The starting design was a 70-residue minibinder that lay against the protein component of bacterial ribonuclease P, with its fourth strand paired along the edge of a target strand and its first helix resting on an arginine-rich target helix. All structures and binding effects described here were predicted by computation, and none was measured.

Target sequence: MRRQLRLRRRTDFDAVFQRGKLLSNRMLVLRSLPNQLPHNRYGFTTSKRLGNAVVRNRVRRRLREGIRSLQARPGWDVVVSARIAAAQADFHQLKTAVANLFARAGILAKDPDASGGEKLP

Starting binder sequence: SEKAFKEAAIEQARDFDDDLGRLLKVEASREGDEIVVEQVFIKKSNGKEQDVIVVFDLDGNVKFLFESEH

A model of the two together, with the target as the first chain:
């Protein structure tokens, strides 16, 4: 019965590509789709055009760290794709780019007091 | 080979996430033009299970890496 919590197939993330909401900025493309789980799932794509294996691994690692620094709401399947500009970005730039997309997608946890207008960079 | 893809996926996962500890499970399968390697690690920091899936093309390039806690 509970085996489905451990059964993860690539096909679950195909649904994010087919039905997910797409947002982008200069560095990244984000696709997001609500799931029915008590947690988020994250995928990362990098194309060969981004650079060699060392560059691609570094970008994926930095994106993961940027996501870990955010307060994301649970229940989302998210795929982050790096655009060419991400290869030249430093960590602060990548973190800011991730935060921008998470906020626009409605994935960030809202502050306890949101009665004032919130601004995004 | 299957063994080579499993070893490559473990290397990719550990390079991606340095909090991955003991490997509990690794399974590889071919899905069309891709090799999918599913892995389960115990996290060093909290002892919880961490799923990592790496998808390769047939040339061995990483197309997709997925990480899910629990």
């Amino acid at each position: 019965m509970r085996r489905q919590l451990r059964l993860r197939r690539r096909t679950d993330f195909d649904a994010v590509f087919q039905r997910g909401k797409l947002l982008s900025n200069r560095m990244l493309v984000l696709r997001s789709l609500p799931n029915q789980l008590p947690h988020n799932r994250y995928g990362f794509t990098t194309s060969k055009r981004l650079g060699n294996a060392v560059v691609r691994n570094r970008v994926r690692r930095r994106l993961r760290e940027g996501i870990r620094s955010l307060q994301a709401r649970p229940g989302w399947d998210v795929v982050v794709s790096a655009r060419i500009a991400a290869a030249q970005a430093d960590f602060h730039q990548l973190k800011t780019a991730v935060a921008n997309l998470f906020a626009r997608a409605g994935i960030l946890a809202k502050d306890p007091d949101a009665s004032g207008g919130e601004k995004l960079p | 080979s299957e063994k080579a893809f499993k070893e490559a996926a473990i290397e990719q996962a550990r390079d991606f996430d340095d909090d991955l500890g003991r490997l509990l499970k690794v399974e590889a399968s071919r899905e069309g033009d891709e090799i999918v390697v599913e892995q389960v690690f115990i996290k060093k920091s909290n002892g919880k299970e961490q799923d990592v899936i790496v998808v390769f093309d047939l040339d061995g390039n990483v197309k997709f890496l997925f990480e899910s806690e629990h």

Backbone hydrogen bonds joined the binder's Leu65 and Glu67 to target Phe44 and Tyr42, respectively, while the binder's Phe64 and Phe66 covered a patch around target Phe13. From the binder's helix, Phe16 nestled among target Phe44, Arg60, Arg61 and Arg64. Around it, the binder's Gln12 hydrogen-bonded to target Arg60, and its Asp15 and Asp17 formed salt bridges with target Arg61 and Arg64. Each trial was made on the best design so far, called the baseline, and compared with it.

Trial 1 made E38K in the binder's second strand, where Glu38 had no lasting contact with the target. Computed binding went up sharply, and the edit was carried forward. Lys38 only grazed target Leu7, Arg8 and Arg9, while the binder's Phe64 gained contact with target Phe17 and lost it with Val79. These contacts did not explain so large a gain from a positive charge beside a basic loop.

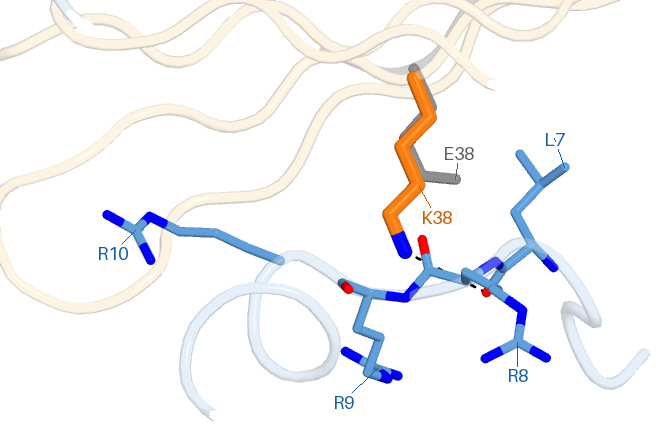
E38K beside target Leu7, Arg8, Arg9 and Arg10, with the old side chain in gray, the new one in orange and target residues in blue. Only one of the repeated predictions is pictured each time, with dashes for its possible hydrogen bonds; the text goes by what most predictions agree on, which may be fewer bonds.

Trial 2 introduced E27D in the first strand, shortening a glutamate that made no regular contact with the target. Computed binding was essentially unchanged, and the baseline stood. Asp27 was equally unengaged, so keeping the charge at this position probably left the interface undisturbed.

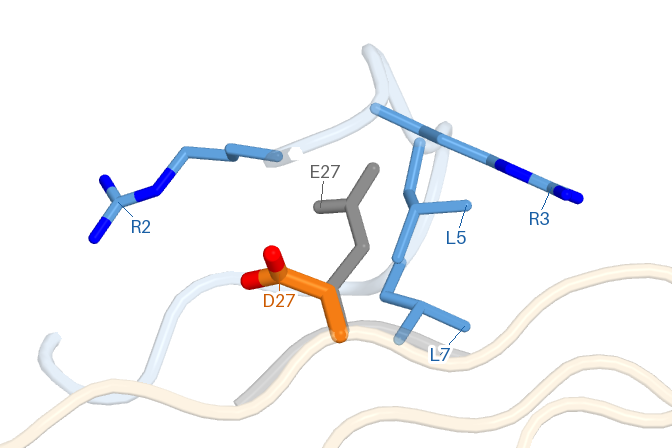
E27D with target Arg2, Arg3, Leu5 and Leu7.

In trial 3, F66M replaced a fourth-strand ring that rested on target Phe13. The edit was predicted to strengthen binding and entered the baseline. Met66 touched both Phe13 and Arg10 of the target. In addition, the binder's Glu49 and Asp51 formed salt bridges with target Arg6, and Asp51 hydrogen-bonded to the backbone of target Leu7. A flexible nonpolar chain may have fitted better than a rigid ring, letting the neighbouring strand settle against the target loop.

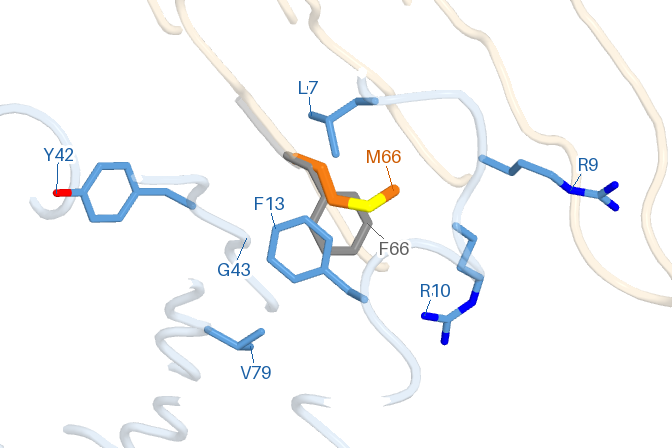
F66M among target residues including Arg10, Phe13, Tyr42 and Gly43.

Trial 4 combined D15E with K38E. In the baseline, the binder's helical Asp15 paired with target Arg61, and its Lys38 lay against target Arg8. Computed binding went down steeply, and neither edit was kept. Glu15 hydrogen-bonded to target Asn57 in place of the salt bridge. Glu38 paired with target Arg6 and Arg9, while the binder's Glu49 and Asp51 lost Arg6, with Asp51 turning to Arg9. The new acid may have competed with existing partners, although the cost could not be divided between the edits.

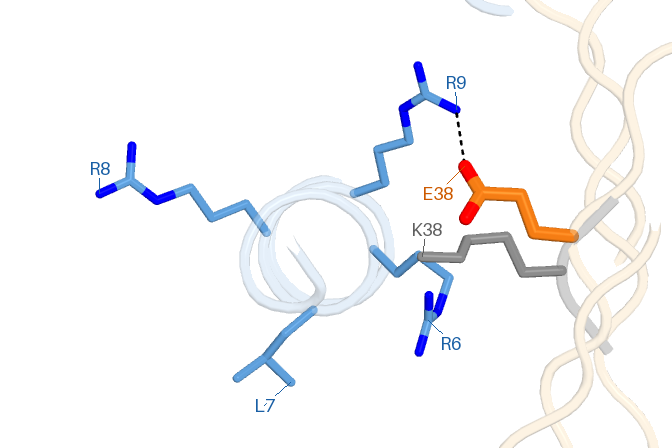
K38E beside target Arg6, Leu7, Arg8 and Arg9.

Trial 5 tested I53R in the third strand, where Ile53 was seated against target Leu7, Arg8 and Arg9. The variant came out behind in the prediction and was set aside. Arg53 merely brushed target Thr11, and the binder's salt bridges to target Arg6 disappeared. Exchanging a compact hydrophobic group for a long cation probably removed useful packing and repelled the basic loop.

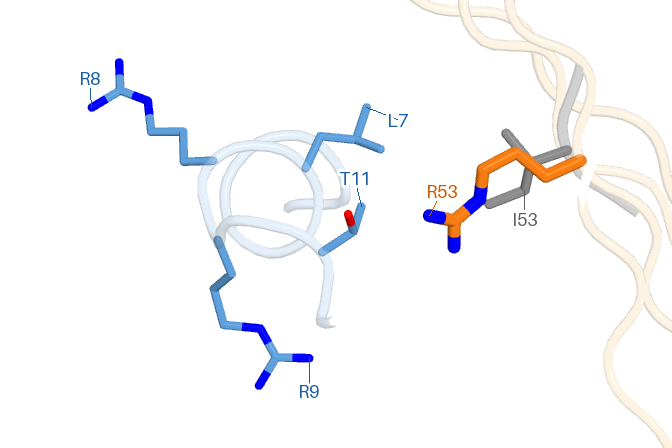
I53R near target Leu7, Arg8, Arg9 and Thr11.

Trial 6 paired F64M with E67I in the fourth strand. Phe64 had covered target Phe13, Phe17, Gly43, Phe44, Thr45 and Val79, while Glu67 had lain on target Tyr42 and Phe44 and formed a salt bridge with Arg64. Together the edits were predicted to boost binding, and both were adopted. Met64 retained the ring's partners except Phe44. Ile67 gave up the salt bridge but kept the backbone bond and both aromatic neighbours. The binder's Asp17 now also paired with target Arg68, and its Glu69 extended the backbone pairing to target Asn40. A branched nonpolar residue plausibly suited a strand lying over aromatic rings, but neither edit was tested alone.

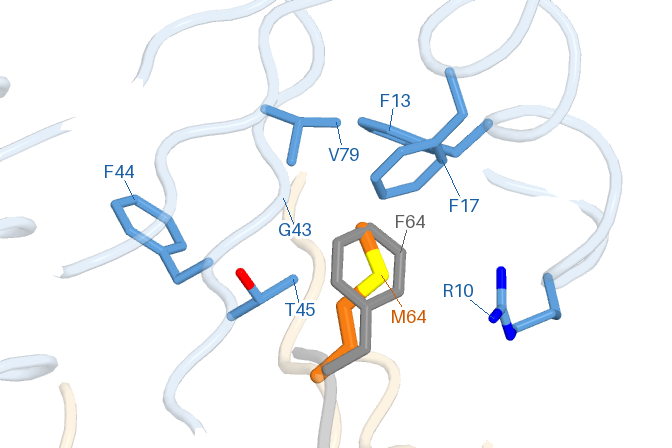
F64M among target residues including Phe13, Phe17, Thr45 and Val79.

In trial 7, V62Q altered a binder loop residue that leaned on target Arg60. The edit was predicted to weaken binding and was dropped. Gln62 scarcely reached that arginine, and the binder's Gln12 lost its hydrogen bond to it. The valine may have helped hold the arginine where Gln12 could meet it.

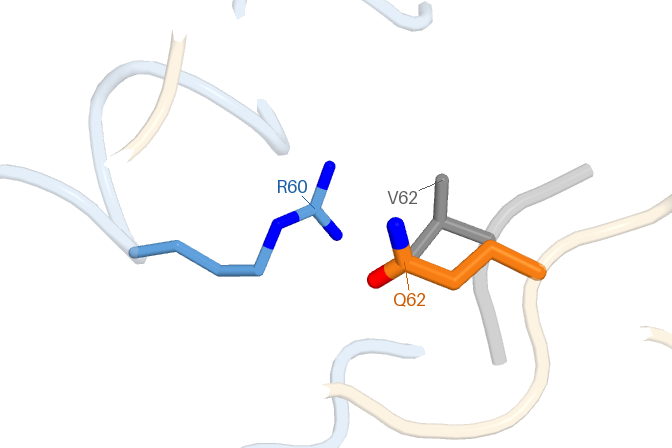
V62Q next to target Arg60.

Trial 8 brought together D17A and L65Y. The binder's loop residue Asp17 had paired with target Arg64 and Arg68, and its Leu65 had bonded through the backbone to target Phe44. The variant came out far behind in the prediction, leaving the baseline in place. It could not be placed reliably on the target, so no new contacts could be read. Lost charge pairing, a bulky ring at the strand junction, or both may have been responsible.

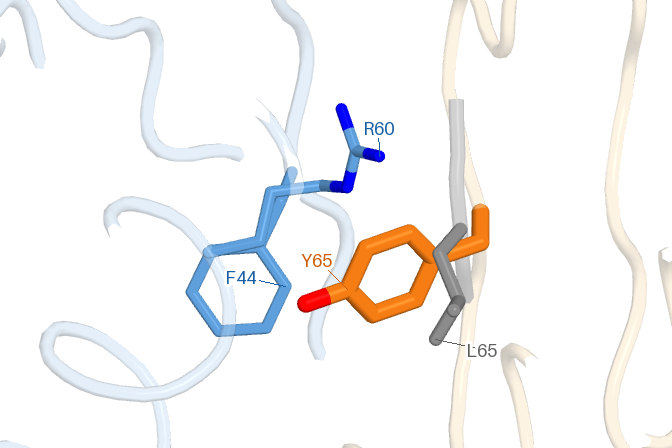
L65Y with target Phe44 and Arg60.

Trial 9 made F16L and I67S. The binder's Phe16 had sat against target Phe44, Arg60 and Arg64, and its Ile67 against target Tyr42 and Phe44. The pair was predicted to diminish binding greatly and was not retained. Leu16 touched only the arginines, and Ser67 kept only its backbone bond. Both edits thus withdrew from target Phe44, suggesting that covering this ring mattered, though their separate shares were unknown.

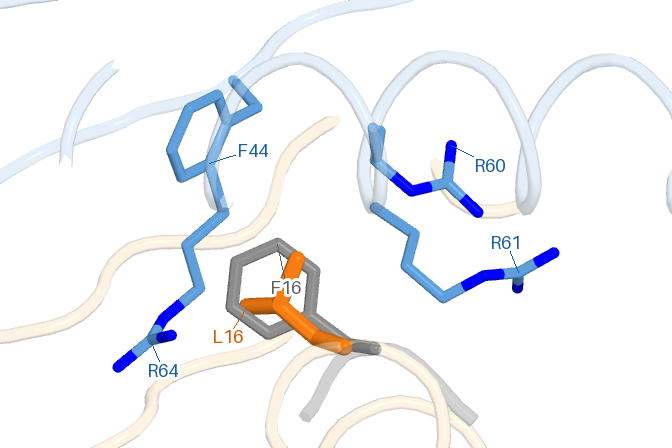
F16L among target Phe44, Arg60, Arg61 and Arg64.

Trial 10 placed Q12E in the helix, where Gln12 hydrogen-bonded to target Arg60. Computed binding fell markedly, and the glutamine stayed. Glu12 formed a salt bridge with that arginine, but the binder's Asp15 traded its salt bridge with target Arg61 for a hydrogen bond involving the backbone. Another acid so close to Asp15 may have upset the local pairing, although this exchange hardly accounted for the size of the loss.

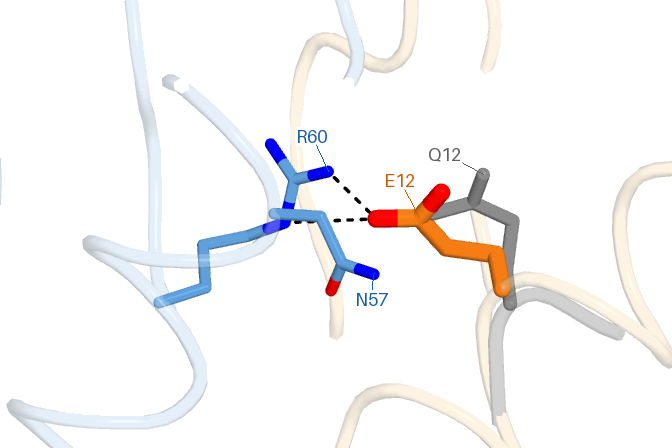
Q12E beside target Asn57 and Arg60.

Trial 11 combined D17Y and M66V. The binder's Asp17 had formed salt bridges with target Arg64 and Arg68, and its Met66 had contacted target Arg10 and Phe13. The edits were predicted to weaken binding substantially, and both were discarded. The binder shifted on the target: Tyr17 rested on Arg64 without charge pairing, Val66 reached only Phe13, and Met64 lost target Phe13 and Val79. Either the missing charge or the shorter side chain could have unsettled the fit.

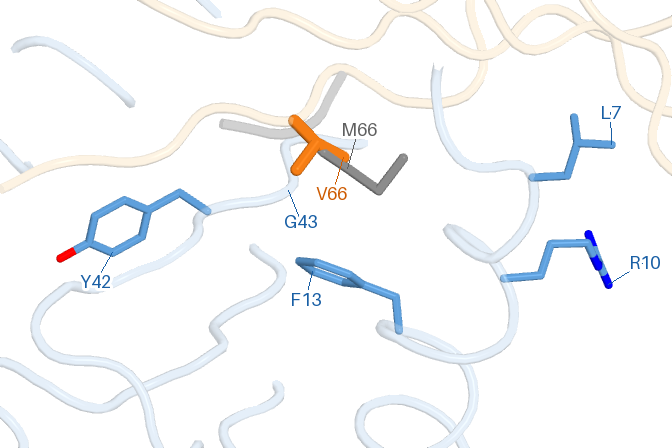
M66V with target Leu7, Arg10, Phe13, Tyr42 and Gly43.

In trial 12, F16Y and I67K changed the two binder side chains that met on target Phe44, the first also touching target Arg60 and Arg64 and the second Tyr42. Computed binding dropped far below that of the baseline, which was retained. No dependable arrangement of the complex emerged. A hydroxyl and a positive charge may have been poorly tolerated on a nonpolar patch ringed by arginines, but neither could be singled out.

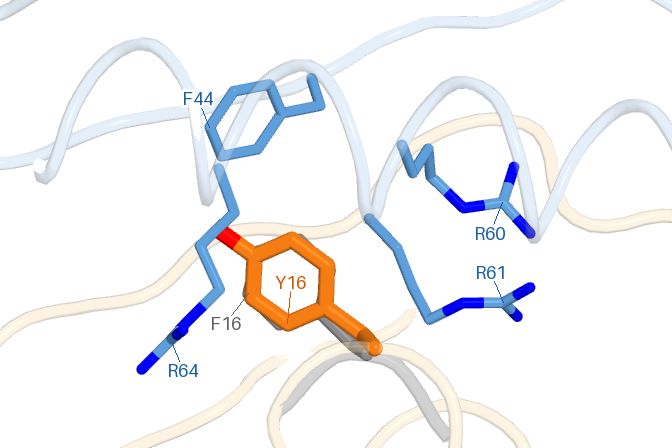
F16Y with target Phe44, Arg60, Arg61 and Arg64.

Trial 13 applied K38E alone, at a stage when Lys38 hydrogen-bonded to the backbone of target Arg8. The edit was predicted to diminish binding, so the lysine remained. Glu38 did form a salt bridge with target Arg9, yet, as in trials 1 and 4, the design with lysine was favoured. Lysine may have complemented the loop's backbone while avoiding a crowd of acids around the binder's Glu49 and Asp51.

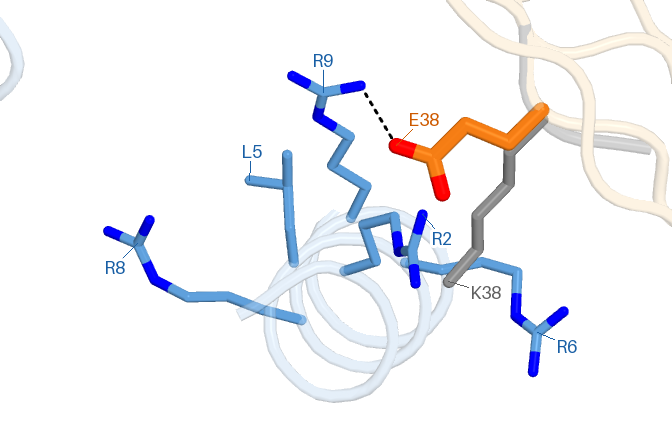
K38E near target Arg2, Leu5, Arg6, Arg8 and Arg9.

Trial 14 joined I53R to I67V. The binder's Ile53 had touched target Leu7, and its Ile67 had spanned target Tyr42 and Phe44. Computed binding went down, and the baseline was unchanged. Arg53 made only glancing contact with target Arg10, Thr11 and Asp12, while Val67 held target Tyr42 but fell short of Phe44. Both edits removed packing, but since I53R had already been unfavourable alone, the effect of the valine remained uncertain.

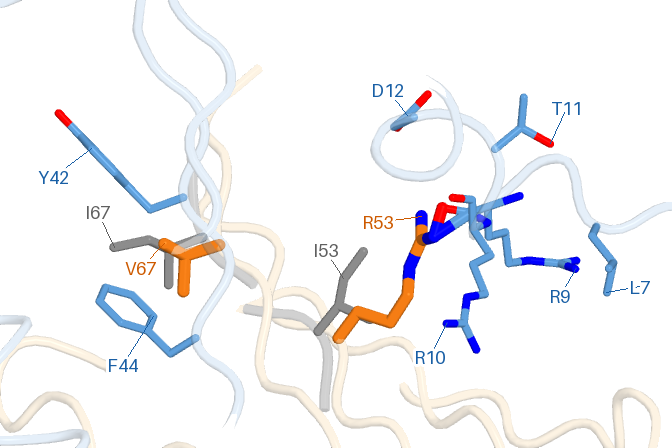
I67V and I53R with target residues including Leu7, Thr11, Tyr42 and Phe44.

Trial 15 made V36T in the second strand and L65I in the fourth. Val36 had lightly touched target Arg10, and Leu65 had shared a backbone hydrogen bond with target Phe44. The variant came out ahead in the prediction and became the baseline. Thr36 only skimmed target Arg8 and Arg9, whereas Ile65 kept the backbone bond and added packing against target Arg60. The binder's Ile53, Met64 and Met66 also gained contact with target Arg8, Arg10 and Arg9, respectively. Isoleucine's preference for strands may have helped seat the sheet, though a contribution from the threonine could not be excluded.

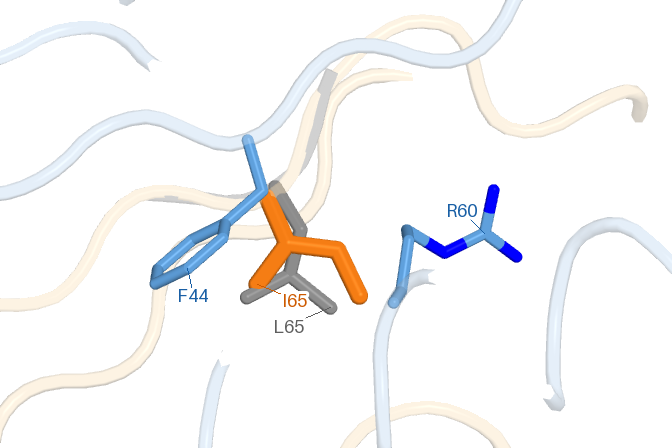
L65I beside target Phe44 and Arg60.

Trial 16 combined I65Q with E69Q. The binder's Ile65 had rested on target Arg60, while Glu69, in its terminal loop, had bonded to the backbone of target Asn40, lain on Tyr42 and paired with Arg64. The edits were predicted to weaken binding severely and were not carried forward. Gln65 kept only its backbone bond, and Gln69 made faint contact with target His39 and Asn40. The binder's Gln12 and Asp17 also lost their links to target Arg60 and Arg68, respectively, suggesting that the disturbance spread beyond the strand.

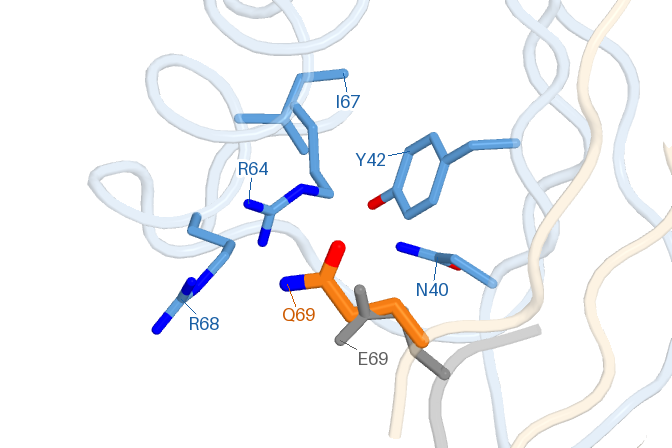
E69Q with the target's Asn40, Tyr42, Arg64, Ile67 and Arg68.

In trial 17, S68D and E69K replaced a serine that hydrogen-bonded to target His39 and the glutamate that engaged target Asn40, Tyr42 and Arg64. Computed binding went down heavily, and the baseline held. Asp68 lost the hydrogen bond and touched target Leu7 instead. Lys69 preserved the backbone bond and ring contact but not the salt bridge. Reversing a charge near target Arg64 was a plausible cause, though S68D may have shared in the loss.

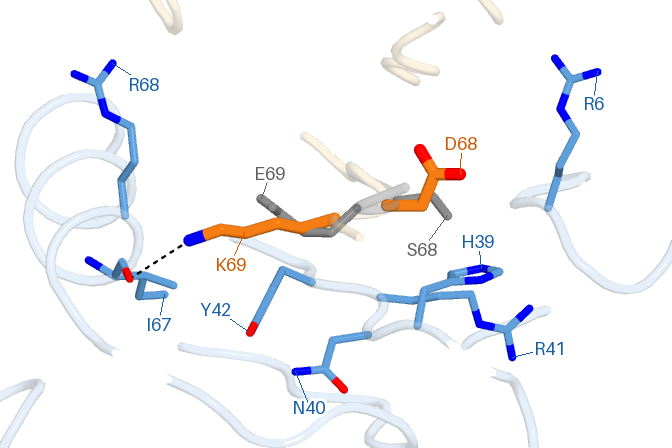
E69K and S68D with target residues including His39, Asn40, Arg41 and Tyr42.

Trial 18 tested I65Q alone, replacing the isoleucine that bonded to the backbone of target Phe44 and leaned on Arg60. The variant came out behind in the prediction and was not kept. Gln65 maintained the strand pairing but lost the packing, and the binder's Gln12 switched from target Arg60 to Asn57. As in trial 7, nonpolar support for that arginine appeared to matter. The loss was smaller than in trial 16, implying that E69Q had added a cost there.

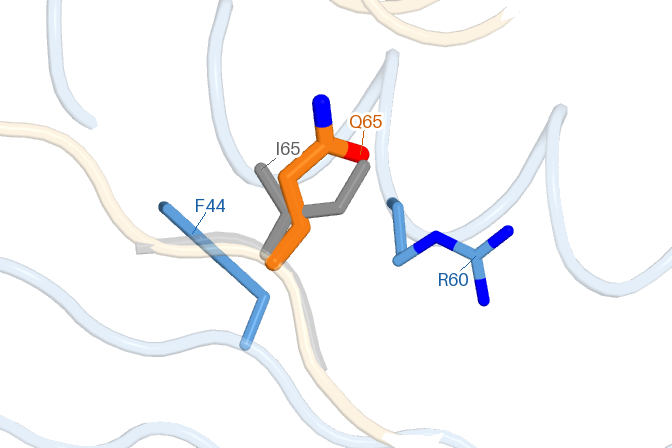
I65Q beside target Phe44 and Arg60.

The best design overall came from trial 15 and carried V36T, E38K, F64M, L65I, M66 in place of the original phenylalanine (F66M), and E67I. It was predicted to bind far better than the starting design, and its interface was modelled with confidence.

Final binder sequence: SEKAFKEAAIEQARDFDDDLGRLLKVEASREGDEITVKQVFIKKSNGKEQDVIVVFDLDGNVKMIMISEH

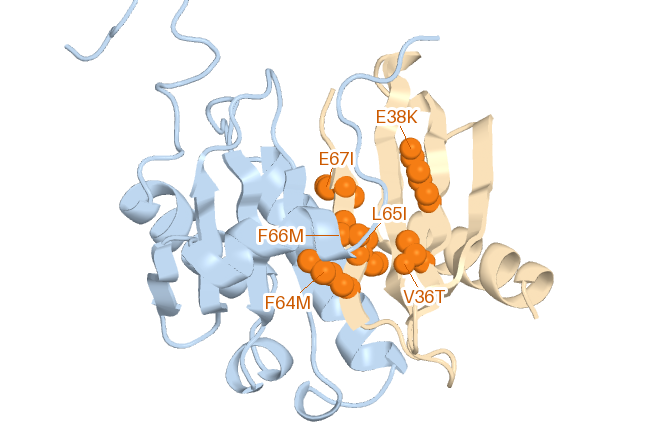
The final complex, with the target in pale blue, the binder in pale orange and side chains that differ from the start as orange spheres.

Taken together, the predictions favoured a binder whose backbone at positions 65, 67 and 69 paired with target Phe44, Tyr42 and Asn40, with nonpolar side chains on both faces of the strand. On one face, flexible methionines at 64 and 66 covered the patch around target Phe13. On the other, the binder's Ile67 joined its Phe16 over target Phe44, while its Val62 and Ile65 flanked target Arg60, which hydrogen-bonded to the binder's neutral Gln12. Around this core, the favoured design set acids at 15, 17 and 69 against the arginines of the target helix, and met the target's N-terminal loop with acids at 49 and 51, isoleucine at 53 and lysine at 38. Several of these preferences rested only on paired edits.

The predictions disfavoured glutamine at binder positions 62 and 65, arginine at 53, and combinations that shrank or polarised the cover over target Phe44 or removed the binder's acids at 17 or 69. Nor did this very basic target reward every added acid: glutamate at binder position 12 or 38 made a new salt bridge and still lowered computed binding.